The target is a TonB C-terminal domain-containing protein from Tenacibaculum piscium, possibly just one domain of it.

Target sequence: MKIIVSFAQVDEVPSFPSKQENADAFDDFNEKMTDHIDANLIYPSDATIHKLKGIVAVNFIIDINGDIKSIKASCENSAILEEESIRIITLLPKFIPGKHNGNKVNVFYSFQMDFH

The binder is a nanobody, numbered sequentially along its chain.

Starting sequence: QVQLQESGGGLVQAGGSLRLSCAASGRTSRIYLTGWFRQAPGKEREFVAAITRSGRRIKYVDSVKGRFTISRDNSKNTVYLEMNSLKPEDTAVYYCGAAPNPPVGGVGLGSDAYWGQGTQVTVSS

Backbone model:
Amino acid sequence: MKIIVSFAQVDEVPSFPSKQENADAFDDFNEKMTDHIDANLIYPSDATIHKLKGIVAVNFIIDINGDIKSIKASCENSAILEEESIRIITLLPKFIPGKHNGNKVNVFYSFQMDFH
Amino acid sequence: QVQLQESGGGLVQAGGSLRLSCAASGRTSRIYLTGWFRQAPGKEREFVAAITRSGRRIKYVDSVKGRFTISRDNSKNTVYLEMNSLKPEDTAVYYCGAAPNPPVGGVGLGSDAYWGQGTQVTVSS
Repeated sequence: MKIIVSFAQVDEVPSFPSKQENADAFDDFNEKMTDHIDANLIYPSDATIHKLKGIVAVNFIIDINGDIKSIKASCENSAILEEESIRIITLLPKFIPGKHNGNKVNVFYSFQMDFH
Repeated sequence: QVQLQESGGGLVQAGGSLRLSCAASGRTSRIYLTGWFRQAPGKEREFVAAITRSGRRIKYVDSVKGRFTISRDNSKNTVYLEMNSLKPEDTAVYYCGAAPNPPVGGVGLGSDAYWGQGTQVTVSS
């Protein structure tokens, strides 16, 4: 049975495959995630997305292999923004998995994606 | 797990200054982003300013740029909002919010956010 631990509670957070650039692994993951999302908000899959506004609640699991599973995106009135949010998450690389009590665990990550 | 306590609010004349403090306690090592939000009567809560734990990323709403400064002191687990040139339109309850992850693409906090109880700022003309 696989344990799911929130990003805020896990002993060792997942990490991007690239070299850690911040002294704190927690900050490094969040900075790289921000960079990934911001880049894709500047260059969306369809230019008409720039005309849409909304906040998408996004969550997913980084599993024990570092793969992304169970992507959910919810936006009150825009399936288009939900789909774009999912696409942006699918472009993320394979991660180094998180650990809790010395064992690889599934890690739950949640945030809001603001199309503005 | 994380408790946030705002302080420093009060009554001030237009053009005056206040400094708000947000002291964090509990598991503060898992706070990535701390921000200030405000809510005037009959209005929705709006973003004011935010700062990352490292201090490398700072953001302000346009209406406060040049007047407000957000800063942090990690040795005290405290984030400050220095408010200068205050206007009656700045009157609101100011809330400190903290999250383990960034608001990506924008300034909102996610469902994992912690919130303080708020501090009243009143700017008289």

The target's site includes a short helix around A8, an acid-rich helix from F26 to D38, and strand residues I55 and Y109 to D114. All structures and binding effects here are computed, not measured. Each variant is compared with the template, the best design so far.

## Variant 1

Problem: Where does Y32→R + L109→N stand relative to the template?

Solution: Far behind in predicted binding, with no reliable pose. In the template, binder Y32 rests against target F26, D27, N30 and E31 and hydrogen-bonds to E31, while binder L109 only grazes the target. Losing the tyrosine is the likelier cause.

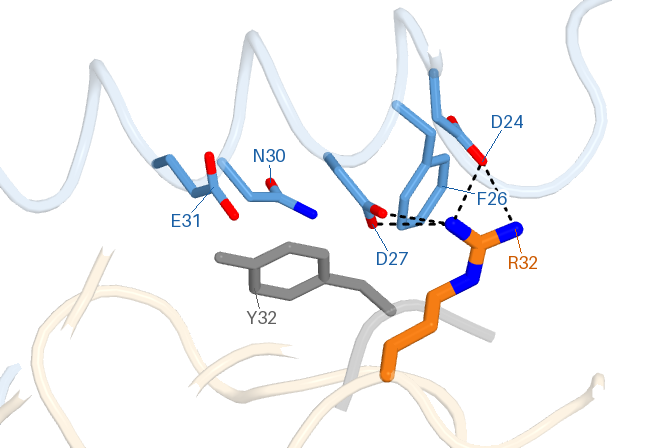
Y32→R near target F26, D27, N30 and E31, with the old side chain gray, the new one orange and target residues blue. Throughout, dashed lines are the polar contacts of just the one model drawn; some don't hold up in repeat predictions, and the text doesn't count them.

## Variant 2

Problem: R53→L + P102→Q + S111→A: good idea or bad?

Solution: Neither, really; predicted binding holds steady and the template stays. The binder gives up R53's salt bridges to target D24 and D27, S111's hydrogen bond to target S110, and some V104 contacts. In possible compensation, binder Q102 bonds to the backbone of target Q112, and binder P103 meets target M33 and T34.

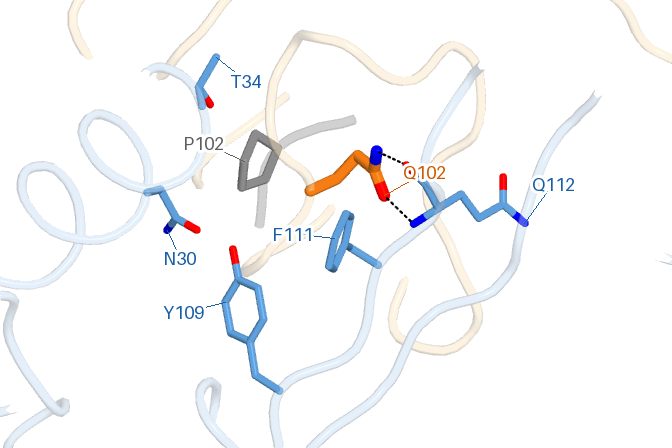
P102→Q near target N30, F111 and Q112.

## Variant 3

Problem: Is P103→I + G108→V likely to hurt the interaction?

Solution: No, it should help, and this becomes the template. Binder position 103 skims target Q112 both before and after. V108, however, packs against target I55, offering a nonpolar side chain where glycine had none, which plausibly explains the gain.

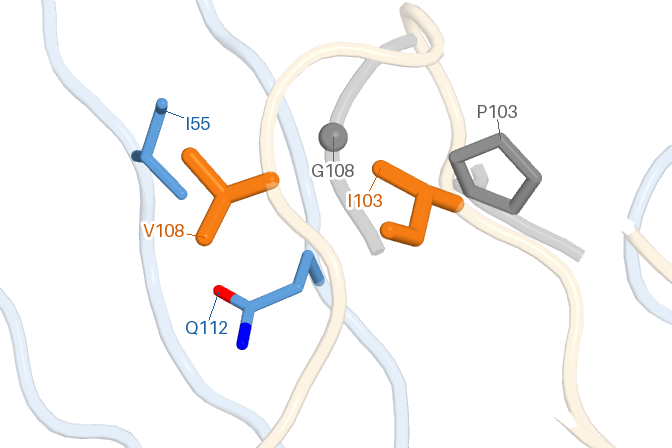
G108→V + P103→I near target I55 and Q112.

## Variant 4

Problem: How does R56→S + R57→L compare with the template?

Solution: It is predicted to fall behind. The two binder arginines form salt bridges with target E31, D35 and D38. Serine and leucine hardly engage the target, and two other hydrogen bonds to its E31 vanish. This acidic helix appears to favor positive charge.

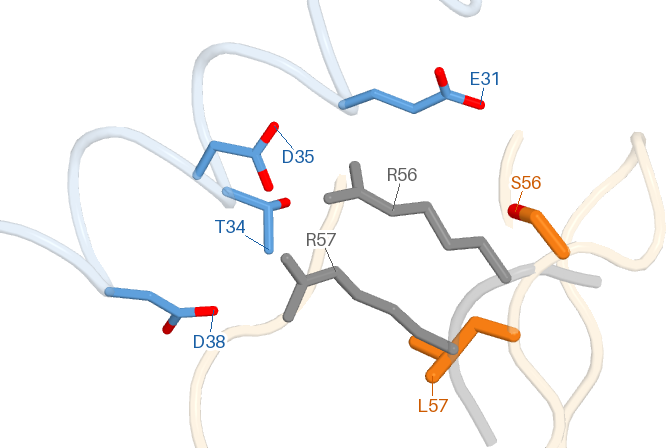
R56→S + R57→L near target E31, D35 and D38.

## Variant 5

Problem: Is R53→Y + R57→T + P102→I a good move?

Solution: A bad one; predicted binding drops. Binder Y53 leans on target D27 without arginine's salt bridges, and T57 has no lasting contact. Binder I102 extends proline's packing from target N30 to M33 and F111, but any benefit seems outweighed by the lost charges.

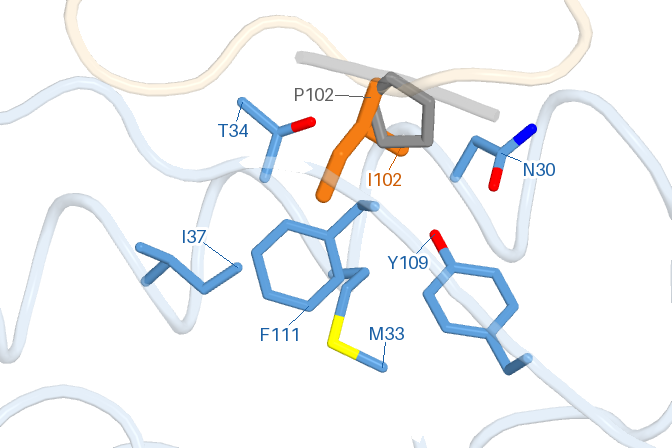
P102→I near target N30, M33 and F111.

## Variant 6

Problem: Would S29→F + R30→L weaken binding?

Solution: Yes, the model suggests severely, and finds no dependable pose. Binder S29 only brushes target F26, but binder R30 lies against target A8 and F26 and hydrogen-bonds to the backbone of A8 and V10. Leucine's side chain cannot donate those bonds, a likely reason for the failure.

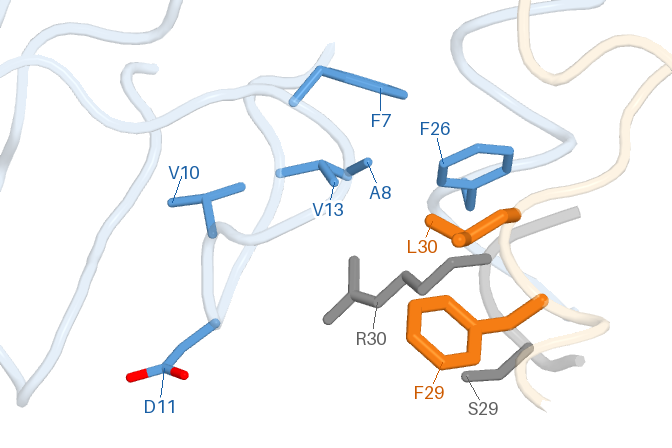
S29→F + R30→L near target A8, V10 and F26.

## Variant 7

Problem: Where does R53→F + R57→K rank against the template?

Solution: Behind it in predicted binding. Binder F53 touches target D27 but forms no salt bridges. K57 keeps the bridge to target D35 and loses the one to D38, while binder Y32 loses its bond to target E31. Keeping one positive charge does not rescue this pair.

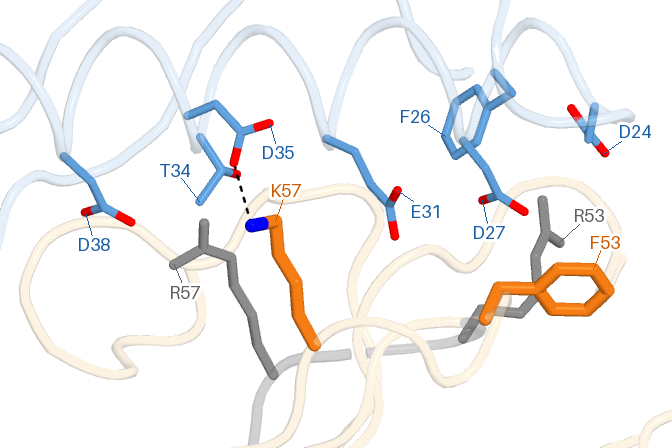
R53→F + R57→K near target D24, D27, D35 and D38.

## Variant 8

Problem: R53→F + P102→L + I103→Q: good or bad for binding?

Solution: Bad; predicted affinity falls. Binder position 53 again forfeits its salt bridges. L102 contacts target T34 instead of N30, and Q103 settles against target Q112. These contacts apparently fail to offset the losses, which include binder S54's bond to target E31.

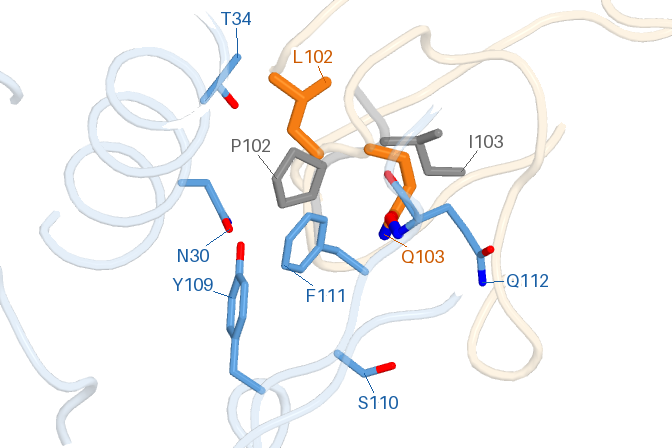
P102→L + I103→Q near target N30, T34 and Q112.

## Variant 9

Problem: Is P102→I + I103→S + V104→P likely to do harm?

Solution: No, it should help greatly, and it becomes the template. Binder I102 adds contacts with target M33 and F111. P104 keeps valine's contact with target I37 and backbone bond to D114, loses the bond to Q112, and gains F111 and M113. S103 remains peripheral. Better coverage of this hydrophobic patch probably drives the gain, even though binder R56 loses its salt bridges.

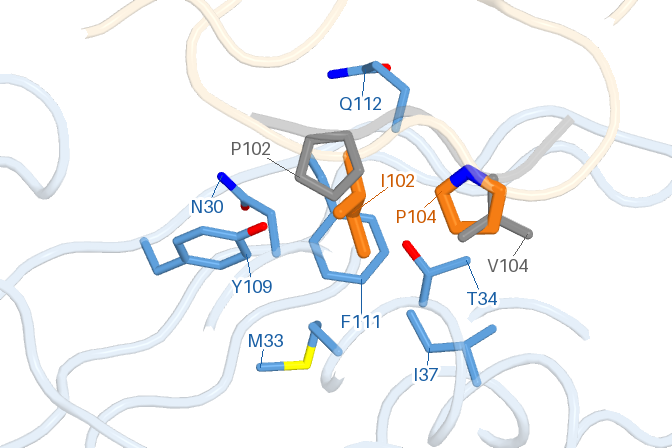
P102→I + V104→P near target M33, I37 and F111.

## Variant 10

Problem: How does R30→F + N101→G + I102→W stand against the template?

Solution: Far behind in the prediction, without a trustworthy pose. The mutations remove binder R30's bonds to the target backbone from F7 to D11, strip away the N101 side chain lying against target Y109, and put a bulky ring at 102. Any of these could contribute.

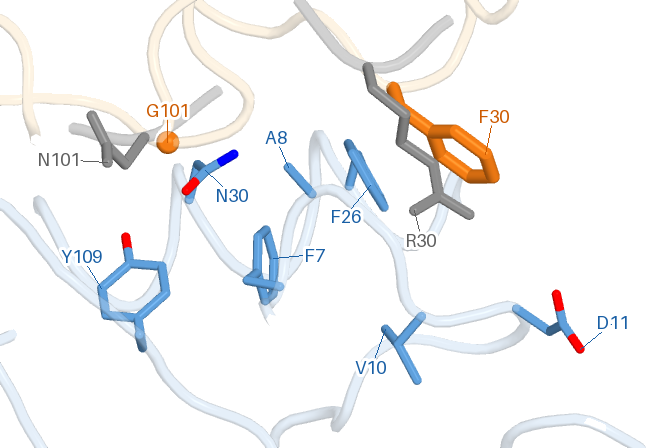
R30→F + N101→G near target A8, V10, D11 and Y109.

## Variant 11

Problem: Is Y32→Q + I102→V + P104→R a good idea?

Solution: No; predicted binding drops sharply and the pose is uncertain. The binder loses the ring lying on target N30 and E31, shortens the side chain reaching target M33 and F111, and puts a charge where proline met target I37, F111 and M113. Their separate costs are unknown.

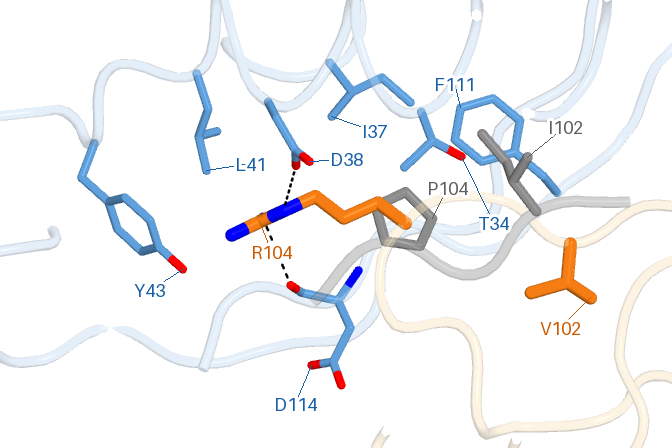
I102→V + P104→R near target T34, I37 and F111.

## Variant 12

Problem: Could G106→F + V108→G hurt the interaction?

Solution: Yes, it likely hurts a great deal. Binder G106 makes backbone hydrogen bonds to target D114 and H116, whereas F106 holds no stable contact. Glycine at 108 gives up target I55, and binder P104 loses target M113 and D114. This stretch may need both glycine's flexibility and valine's packing.

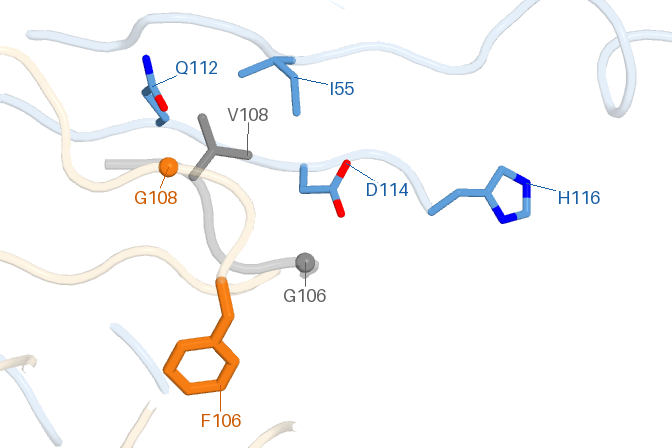
G106→F + V108→G near target I55, D114 and H116.

## Variant 13

Problem: Where does S103→F + G105→D place relative to the template?

Solution: Far behind in predicted affinity. Both original binder residues make only glancing contact. F103 finds no steady partner and D105 touches target H116, while binder P104, between them, loses target F111 and M113. An altered loop shape could be responsible.

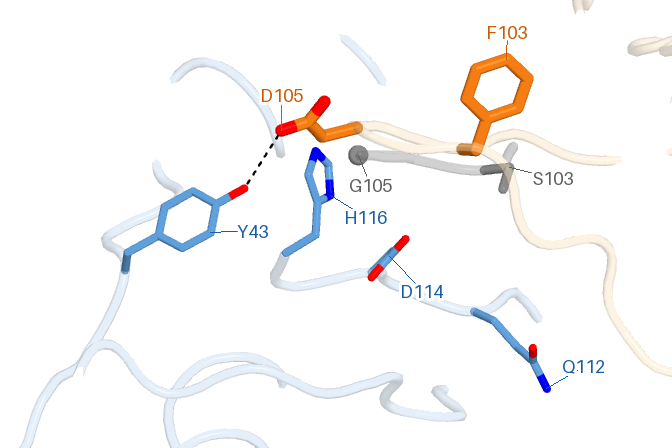
S103→F + G105→D near target Q112, D114 and H116.

## Variant 14

Problem: R30→G + I102→F: helpful or harmful?

Solution: Harmful; computed binding falls steeply. Binder G30 loses all of arginine's bonds to the target backbone. F102 rests on target T34 instead of N30, M33 and F111, much as leucine did, suggesting that isoleucine's shape suits this spot better.

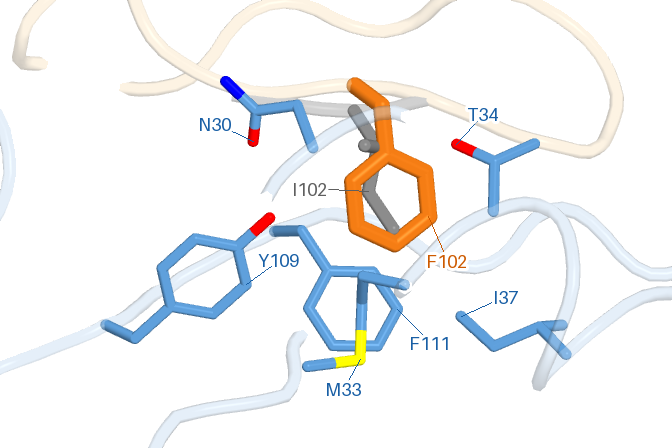
I102→F near target M33, T34 and F111.

## Variant 15

Problem: Is N101→S + L109→F likely to weaken the interaction?

Solution: No, it is expected to help, and it becomes the template. Like asparagine, binder S101 packs against target Y109 and bonds to the backbone of S110. Binder F109, like leucine, just skims target Q112. The contacts do not explain the gain.

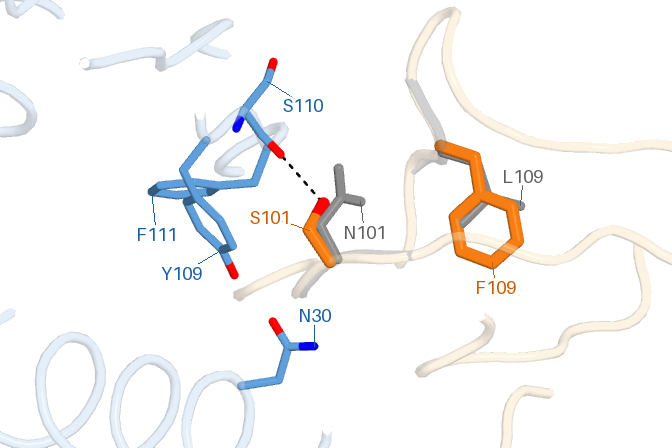
N101→S + L109→F near target Y109 and S110.

## Variant 16

Problem: How does I31→M + P104→T fare against the template?

Solution: It is predicted to trail far behind. Binder position 31 stays marginal. T104 keeps target I37 and bonds to the backbone of Q112 and D114, but loses target F111 and M113. Its contacts resemble the earlier valine's, so proline's broader packing probably matters more than the extra bond.

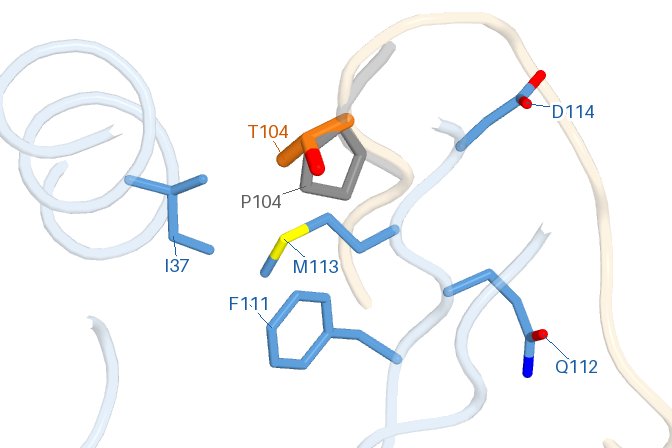
P104→T near target I37, F111 and M113.

## What this target wants

The best design is variant 15, predicted to bind far better than the start, with a confidently modelled interface. It carries N101→S + P102→I + P103→S + V104→P + G108→V + L109→F.

Final sequence: QVQLQESGGGLVQAGGSLRLSCAASGRTSRIYLTGWFRQAPGKEREFVAAITRSGRRIKYVDSVKGRFTISRDNSKNTVYLEMNSLKPEDTAVYYCGAAPSISPGGVVFGSDAYWGQGTQVTVSS

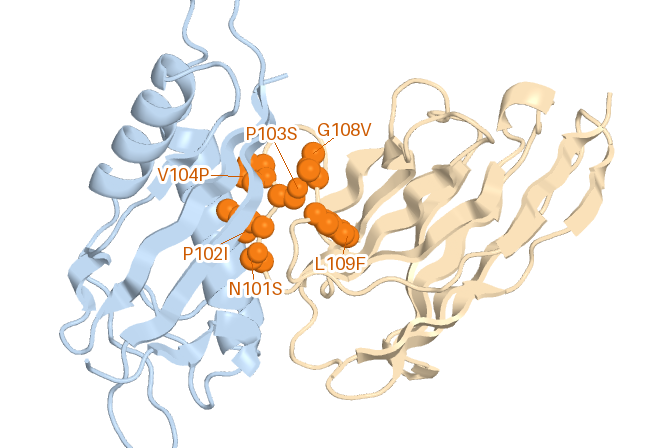
The final complex, with the target pale blue, the binder pale orange and side chains that differ from the start as orange spheres.

The predictions favor a binder that keeps R30 to hydrogen-bond with the target backbone around A8 to D11, and Y32 against target N30 and E31. Every variant replacing either does far worse, though always alongside other mutations. Along the target's acidic face, from D24 to D38, they favor arginines at binder 57 and, less firmly, 53.

In the binder's CDR3, they favor compact nonpolar side chains: I102 and P104 over target M33, I37, F111 and M113, and V108 against target I55. Binder S101 and G106 add hydrogen bonds along the target's strand and the loop after it. The predictions discourage stripping positive charge opposite the acidic helix, placing aromatic rings at binder 102, 103 or 106, and putting polar or charged side chains at 104 or an acid at 105.